# Mutations at the interface of a nanobody and a tick AMP-binding enzyme domain

The target was an AMP-binding enzyme C-terminal domain-containing protein from hard ticks (Ixodidae), and the sequence used may represent a single domain. The binding site spanned a short strand and the loop after it, neighbouring helices, and the C-terminal tail.

Target sequence: MDNQVVPAEVEEILQQHPDVLQAAVVGIPHAEYGEAARAFVVLKEGVPLTTEAQVESKKRQLMEYMESLVSTPKQLHGGVEFVAAIPQTDTAKHNRRQLREAYLQKTDPESVLKETE

Starting nanobody (VHH, 122 residues): QVQLVESGGGLVQAGASLRLSCAASGSISNYLIRAMGWYRQAPGKQRELVAAISSYTPKTNYADSVKGRFTISRDRAKNMVYLQMNSLKPEDTAVYYCNFGLYGDGKWFDSWGQGTQVTVSS

Here is the predicted structure of the unmutated complex.
């Protein structure tokens, strides 16, 4: 049984969601699954995200969307994070390694960064 | 490799408005941006947060001294951040610095602009 996350497959399905412009998926360590998918999502222009409640609701909506479409290992057990843009490599491809490293390097930057999430 | 350039500072009278802008250039697309903000430093004082905004969510944070008078905003497509400063007071006189919180080169770090002077006369 393969427990590794296959980012491109999960990304492709996520990007079919009507509110999603781009998605980058990385595998992160998970106590129950060994490795779980975490999605970094750029939403389409015009999707309403003017409150923190709307942000949390949209994260849940995307997690449930994947739950309805894919088997348990491919579900977003690592969560969803919204970003303004997916960082690029020097060749203009999605830099998944950087996203994973940023997530795993849970340094608590002072004040403003902590409070803004 | 990321350069931040502030503009829009100047000398104004109390009660006036100014709008500061900050542009990011260089290798910005190689970095994950967490937050953007404005800090200020008056002579003889420590640099203090003025306002910060999340790179994507609506979350903001303002210093108590500027709430209701200053508004931070951003242009996601252009990597720009703005500070609209209304009802300026002499106490707002300071050098204002743009700040981006970034991830790259294996670490989280802050990038800073060179600063723009805001002087409010009574």
């Amino acid at each position: 049984m393969d427990n590794q996350v296959v980012p491109a497959e999960v990304e492709e399905i996520l990007q079919q969601h009507p509110d999603v412009l781009q998605a980058a998926v990385v595998g992160i360590p998970h106590a129950e699954y060994g490795e779980a998918a975490r999605a970094f999502v750029v939403l389409k222009e015009g999707v309403p995200l003017t409150t923190e409640a709307q942000v949390e609701s949209k994260k849940r909506q995307l997690m449930e969307y994947m739950e309805s479409l894919v088997s348990t290992p491919k579900q977003l057990h690592g969560g969803v994070e919204f970003v303004a843009a997916i960082p690029q490599t020097d060749t203009a491809k999605h830099n998944r390694r950087q996203l994973r490293e940023a997530y795993l390097q849970k340094t608590d930057p002072e004040s403003v960064l902590k409070e803004t999430e | 490799q990321v350069q931040l350039v502030e503009s829009g500072g100047g000398l104004v009278q109390a009660g006036a408005s100014l709008r500061l802008s900050c542009a990011a250039s260089g290798s910005i697309s190689n970095y994950l941006i967490r937050a953007m903000g404005w800090y200020r430093q008056a002579p003889g004082k420590q640099r203090e947060l003025v306002a910060a905004i999340s790179s994507y969510t609506p979350k903001t944070n303002y210093a108590d001294s500027v709430k209701g008078r200053f508004t931070i905003s951003r242009d996601r497509a252009k990597n720009m951040v703005y500070l609209q400063m209304n009802s300026l007071k002499p106490e707002d006189t300071a050098v204002y610095y743009c700040n981006f919180g970034l991830y790259g080169d294996g670490k989280w770090f802050d990038s800073w602009g060179q600063g723009t002077q805001v002087t409010v006369s009574s």

Residues were numbered sequentially along each chain, without an antibody numbering scheme. All structures, and the effect of every mutation, were inferred from computational predictions rather than measured. Each variant was made from the best design so far and compared with it.

## CDR1 and CDR2 along the target's strand and loop

The S29D/Y56F variant was predicted to be detrimental to binding. In the starting design, S29 in CDR1 made a backbone-to-backbone hydrogen bond with target Q88, while Y56 in CDR2 lay against target F82 and V83. The variant could not be placed reliably on the target, so its contacts were unknown. Either the added negative charge or the missing tyrosine hydroxyl could have been responsible, and neither mutation was kept.

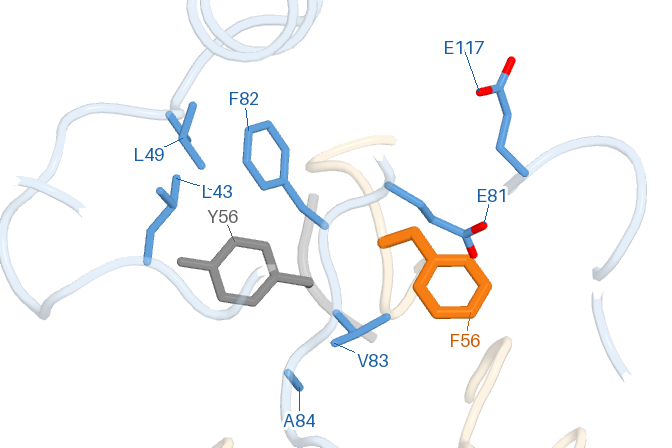
Y56F laid onto the earlier design's pose near target L43, L49, F82 and V83, with the old side chain gray, the new one orange and target residues blue. In every panel, a dashed line is a polar contact in that particular model; some don't hold up in repeat predictions, and the text doesn't count them.

The S29G variant was a weaker predicted binder than the starting design and was set aside. Glycine could in principle have made the same backbone hydrogen bond to target Q88, but no dependable bound structure emerged. One possible reason was that glycine's flexibility left CDR1 less able to hold its backbone in position.

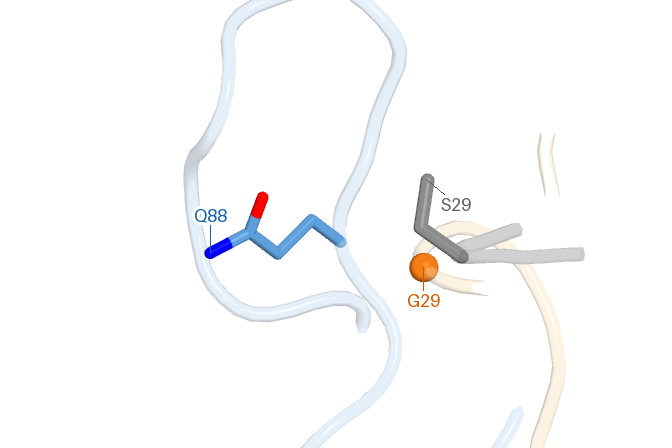
S29G beside target Q88.

## CDR3 and the other loops at the target's helix and tail

Judged against the starting design, the K59Y/Y103S variant's modelled hold on the target was looser. Binder K59 had formed a salt bridge with target E52 and both touched target E115 and hydrogen-bonded to its backbone. Binder Y103, in CDR3, had rested on Q98, E101, A102 and Q105 of a target helix, with a hydrogen bond to Q105. The mutations removed a positive charge and a broad aromatic surface at once, and the resulting pose was too uncertain to show which mattered. Both were discarded.

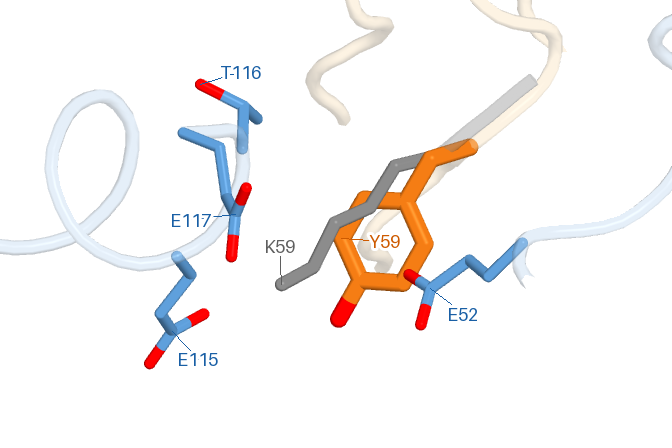
K59Y laid onto the earlier design's pose, with target E52, E115, T116 and E117.

The next pair, S55W/Y103L, hurt predicted binding and was not retained. Binder S55 had only grazed target A84, and tryptophan added considerable bulk there. Leucine kept position 103 hydrophobic but lacked the flat ring and hydroxyl of tyrosine. Crowding in CDR2 and a poorer fit to the target helix were both plausible, although there was no reliable complex in which to check either.

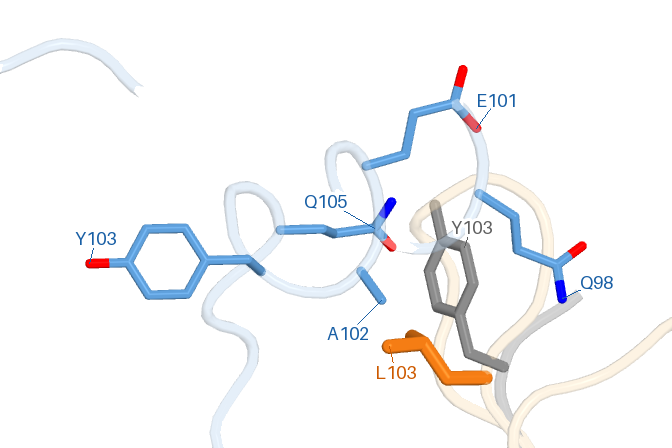
Binder Y103L laid onto the earlier design's pose, with target Q98, E101, A102, Q105 and the target's own Y103.

G106L rendered the nanobody less potent at binding in the prediction. The backbone of binder G106 had hydrogen-bonded to target Q105, whereas the leucine variant had no well-defined position on the target. Glycine can adopt backbone angles that are unfavourable for other residues, so leucine may have distorted this part of CDR3. The glycine stayed.

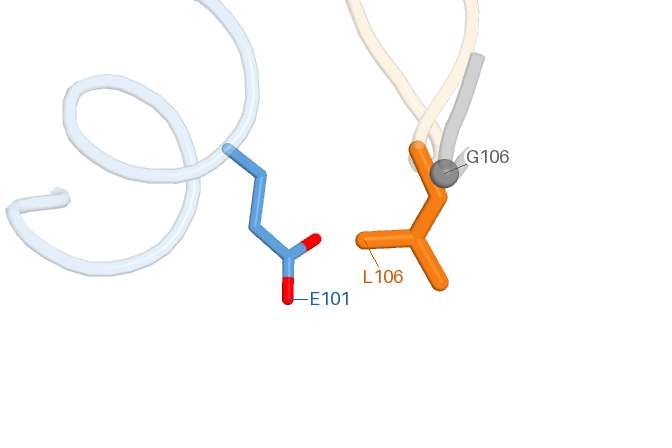
G106L near target E101.

For the R34L/Y103F variant, the computed effect was detrimental. Binder R34 had made only marginal contact with target T107, L113 and E117, and leucine removed its charge. Phenylalanine preserved the ring at binder position 103 but could offer no side-chain hydrogen bond to target Q105. The binding mode was unresolved, and the loss could not be assigned to either mutation. The starting design remained the best so far.

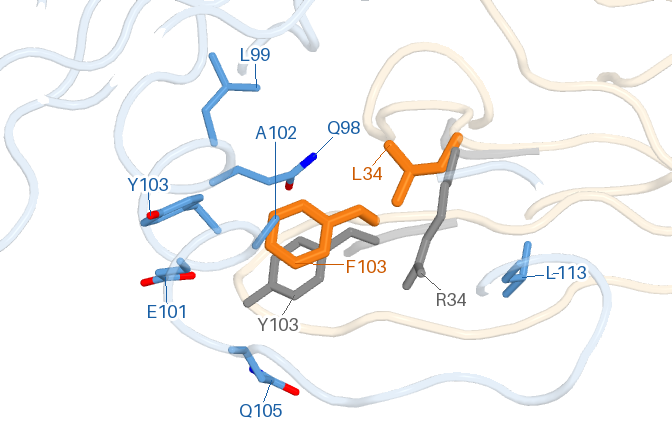
Binder Y103F and R34L laid onto the earlier design's pose, with target residues including Q98, E101, A102, Q105 and L113.

The G101D variant was a stronger predicted binder than the starting design. Binder G101, in CDR3, had scarcely reached target L113, whereas aspartate packed against target V112. Elsewhere, binder N61 gained contact with target E117, and binder K59 stopped packing against target E115. Because the aspartate formed no salt bridge, the benefit may have come from filling space or steadying the loop rather than from charge. This variant became the best design so far.

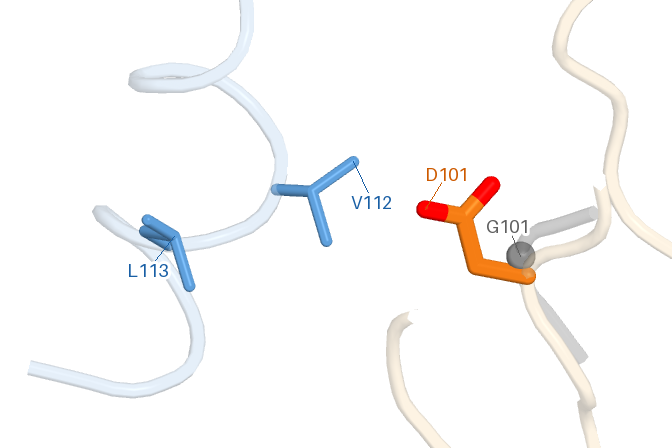
G101D with target V112 and L113.

Compared with the G101D design, the S55A/Y103W variant's predicted grip was far looser. Alanine removed a hydroxyl from binder S55, which had only brushed target A84. Tryptophan replaced a tyrosine that had packed along the target helix and hydrogen-bonded to Q105 and, through its backbone, to Q98. Those more extensive contacts made position 103 the likelier cause, but the mutations were not separated and the variant could not be positioned with confidence. Neither was carried forward.

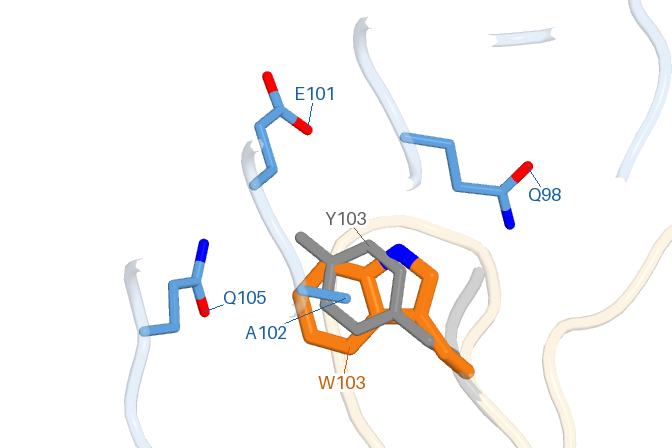
Y103W with target Q98, E101, A102 and Q105.

## CDR1, CDR2 and the base of CDR3

The N30R/T57A pair greatly hurt predicted binding and was dropped. Binder N30 had hydrogen-bonded to the backbone of target Q88 and, through its own backbone, to target Q98. Binder T57 had packed against target V55. Arginine was much longer than the asparagine it replaced, and alanine offered less packing surface than threonine. Either could have disturbed the fit, but no trustworthy pose was available to distinguish them.

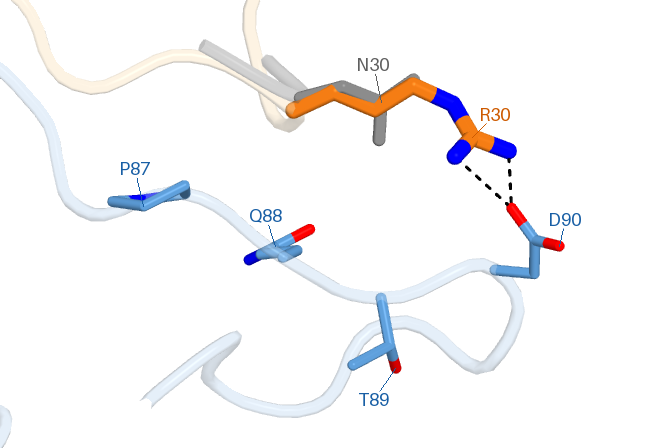
N30R beside target P87, Q88, T89 and D90.

T57N/N61Y rendered the nanobody a far less potent binder in the model. In CDR2, T57 had contacted target V55, and N61 had lain against T116 and E117 at the end of the target's tail. Asparagine lacked threonine's branched shape and methyl group, while tyrosine needed more room than asparagine. These remained possible explanations only, since the variant's placement was uncertain. The G101D design was retained.

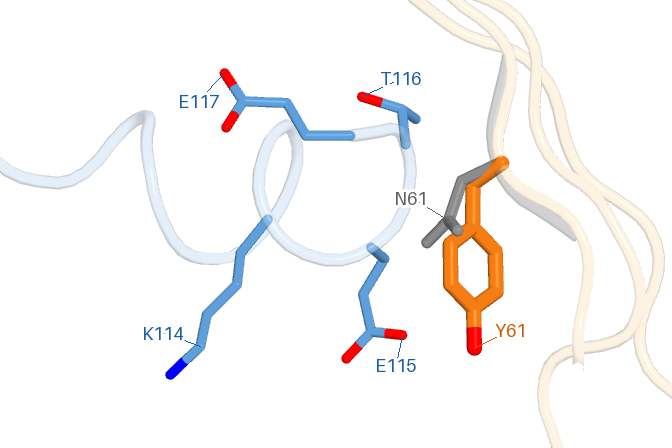
N61Y laid onto the earlier design's pose, with target K114, E115, T116 and E117.

The D101Y variant was computed to be beneficial. Binder D101 had packed against target V112, and the tyrosine instead met target P109, a pairing that suits an aromatic ring. Binder Y56 also gained packing against target L43 and L49 and a hydrogen bond to the L43 backbone. Binder P58, N61 and R76 lost packing with target L49, E117 and A84, respectively. The result suggested that position 101 benefited from a side chain reaching the target and did not require a negative charge. Y101 was carried forward.

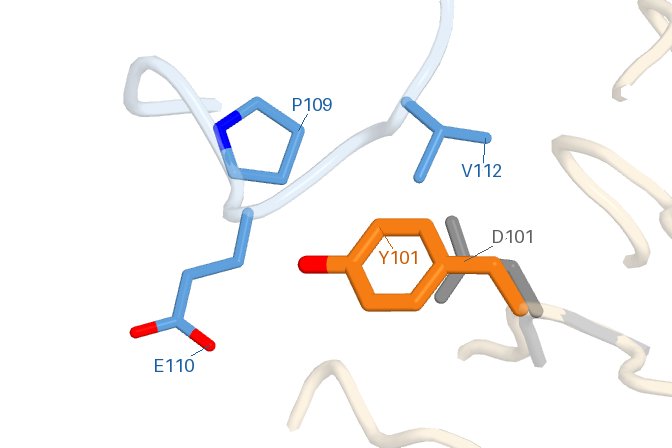
D101Y with target P109, E110 and V112.

The N30K/K59I variant was predicted to bind more strongly than the best design so far. Binder K30 gave up asparagine's hydrogen bond to the target Q88 backbone, but packed against target D90, formed a salt bridge with it and kept the backbone bond to target Q98. Binder K59 had by then only been packing against target E52; isoleucine preserved that contact and added a hydrophobic one with target L113. Both the charge pair and the nonpolar contact could have contributed, and the mutations were kept together.

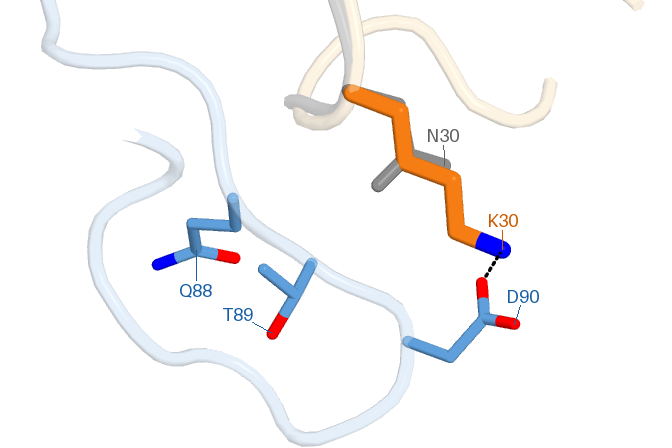
N30K beside target Q88, T89 and D90.

Judged against that design, the S54R/T57V variant's modelled hold was firmer. Binder S54 had hardly touched target L113, whereas arginine formed salt bridges with target E52 and E115 and packed against the latter. Valine, similar in shape to threonine but nonpolar, moved the contact at position 57 from target V55 to L49. Binder S29 also gained a hydrogen bond to target Q88, binder R34 a salt bridge with target E81, and binder I59 contact with target T50. Packing was lost between binder A35 and target L113, and between binder P58 and target T50 and T51. A long cationic side chain suited the glutamates, although its effect was not isolated from valine's. This became the best design so far.

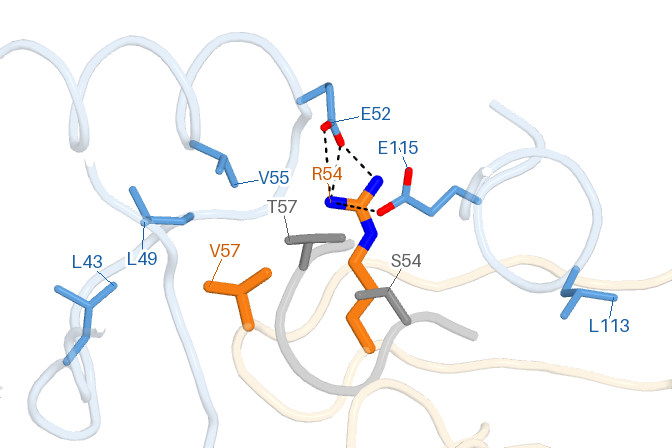
S54R and T57V with target L43, L49, E52, V55, L113 and E115.

## Contacts around target Q88 and the Q98–Q105 helix

The R54S/Y103W pair sharply reduced predicted binding and was rejected. Restoring serine removed the salt bridges to target E52 and E115, leaving a faint contact with target L113. Tryptophan still covered the same stretch of target helix, but hydrogen-bonded to the Q98 backbone instead of to Q105. Binder V57 and I59 also lost packing with target L49, T50 and T51. New contacts from binder A52 and N61 to target V112, and from binder P58 to target T50, evidently did not compensate. Either mutation, or both, could have caused the decline.

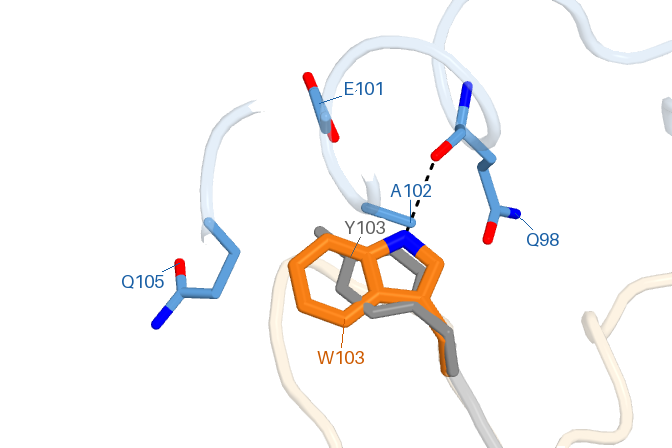
Y103W against target Q98, E101, A102 and Q105.

S29T left the nanobody's predicted binding potency about the same. Threonine retained the backbone-to-backbone hydrogen bond with target Q88 but lost serine's additional hydrogen bond to that residue. The extra bond therefore appeared to matter little, consistent with the idea that this position mainly needed a well-placed backbone. Serine was kept.

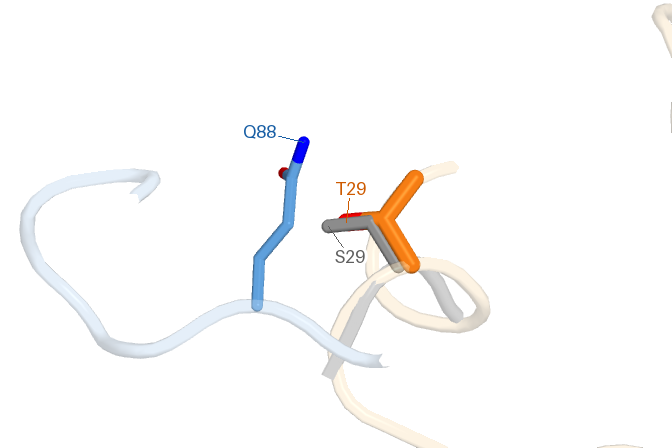
S29T beside target Q88.

The K30F/A35W variant was predicted to be strongly detrimental. Phenylalanine packed against target Q88 and T89 and kept the backbone bond to target Q98, but lost the salt bridge with target D90. Binder A35 had no consistent contact, whereas tryptophan reached target L113. Binder Y56 gained contacts with target L43 and L49, but binder R54 lost its salt bridge to target E52, and binder V57 and I59 lost packing with target L49 and T50, respectively. The added aromatic surface apparently did not make up for the lost charge pairs and rearranged CDR2 contacts. Neither mutation was adopted.

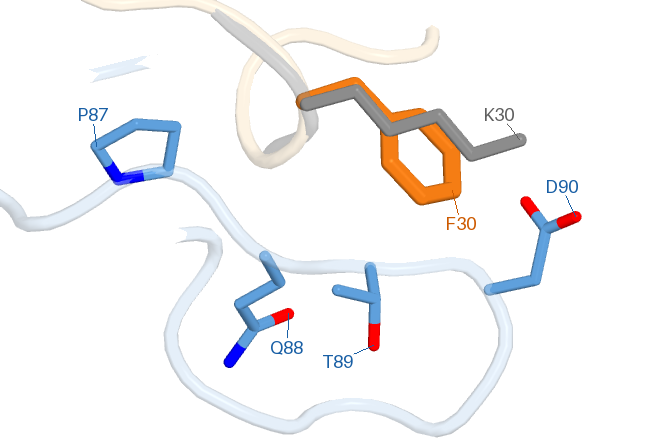
K30F beside target P87, Q88, T89 and D90.

The Y103D variant was a far weaker predicted binder than the best design so far and was discarded. Binder Y103 had covered target Q98, E101, A102 and Q105 and hydrogen-bonded to Q105; with aspartate, no convincing complex was obtained. This single mutation isolated the importance of the position. Aspartate probably offered too little packing surface, and its charge may have been repelled by target E101.

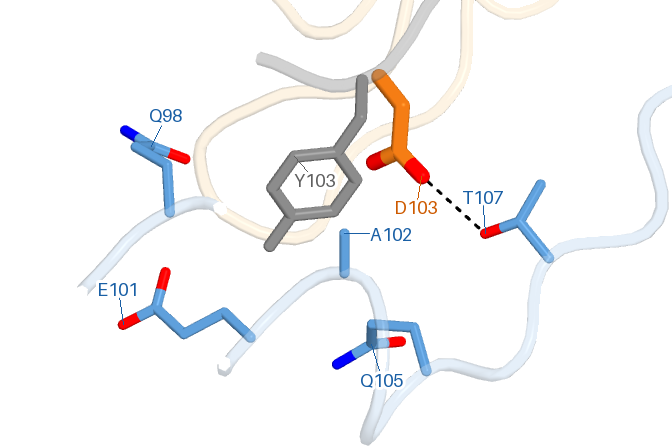
Y103D with target Q98, E101, A102, Q105 and T107.

## The interface as a whole

The best design overall carried N30K/S54R/T57V/K59I/G101Y. It was predicted to bind far better than the starting nanobody, and its interface was modelled with confidence.

Final sequence: QVQLVESGGGLVQAGASLRLSCAASGSISKYLIRAMGWYRQAPGKQRELVAAIRSYVPITNYADSVKGRFTISRDRAKNMVYLQMNSLKPEDTAVYYCNFYLYGDGKWFDSWGQGTQVTVSS

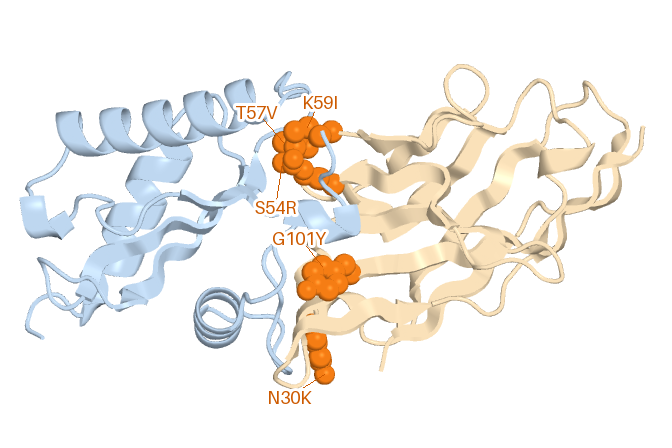
The whole final complex, with the target pale blue, the binder pale orange and side chains that differ from the start shown as orange spheres.

The predictions favoured a binder that met the target's acidic residues with long, positively charged side chains. In the final model, binder K30 paired with target D90, R54 with E52 and E115, R34 with E81, and framework R76 with E45. Nonpolar packing accompanied these pairs: binder L32 lay against target V83, P87 and L99, Y56 against F82 and V83, V57 against L49, and I59 against T50 and T51. The gains at positions 30, 54, 57 and 59 came in pairs of mutations, so their individual contributions remained uncertain.

In CDR3, the predictions favoured tyrosine at position 103, combining packing on the target helix with a hydrogen bond to Q105, alongside binder G106 and W108. Tyrosine was also preferred over aspartate or glycine at binder position 101, where it finally rested on target L113. In CDR1, serine or threonine suited position 29. The changes to avoid were glycine at 29, leucine at 106 and especially aspartate at 103. Every other replacement of Y103, and the removal of K30 or R54, also lowered predicted binding, although each was tested only alongside another mutation.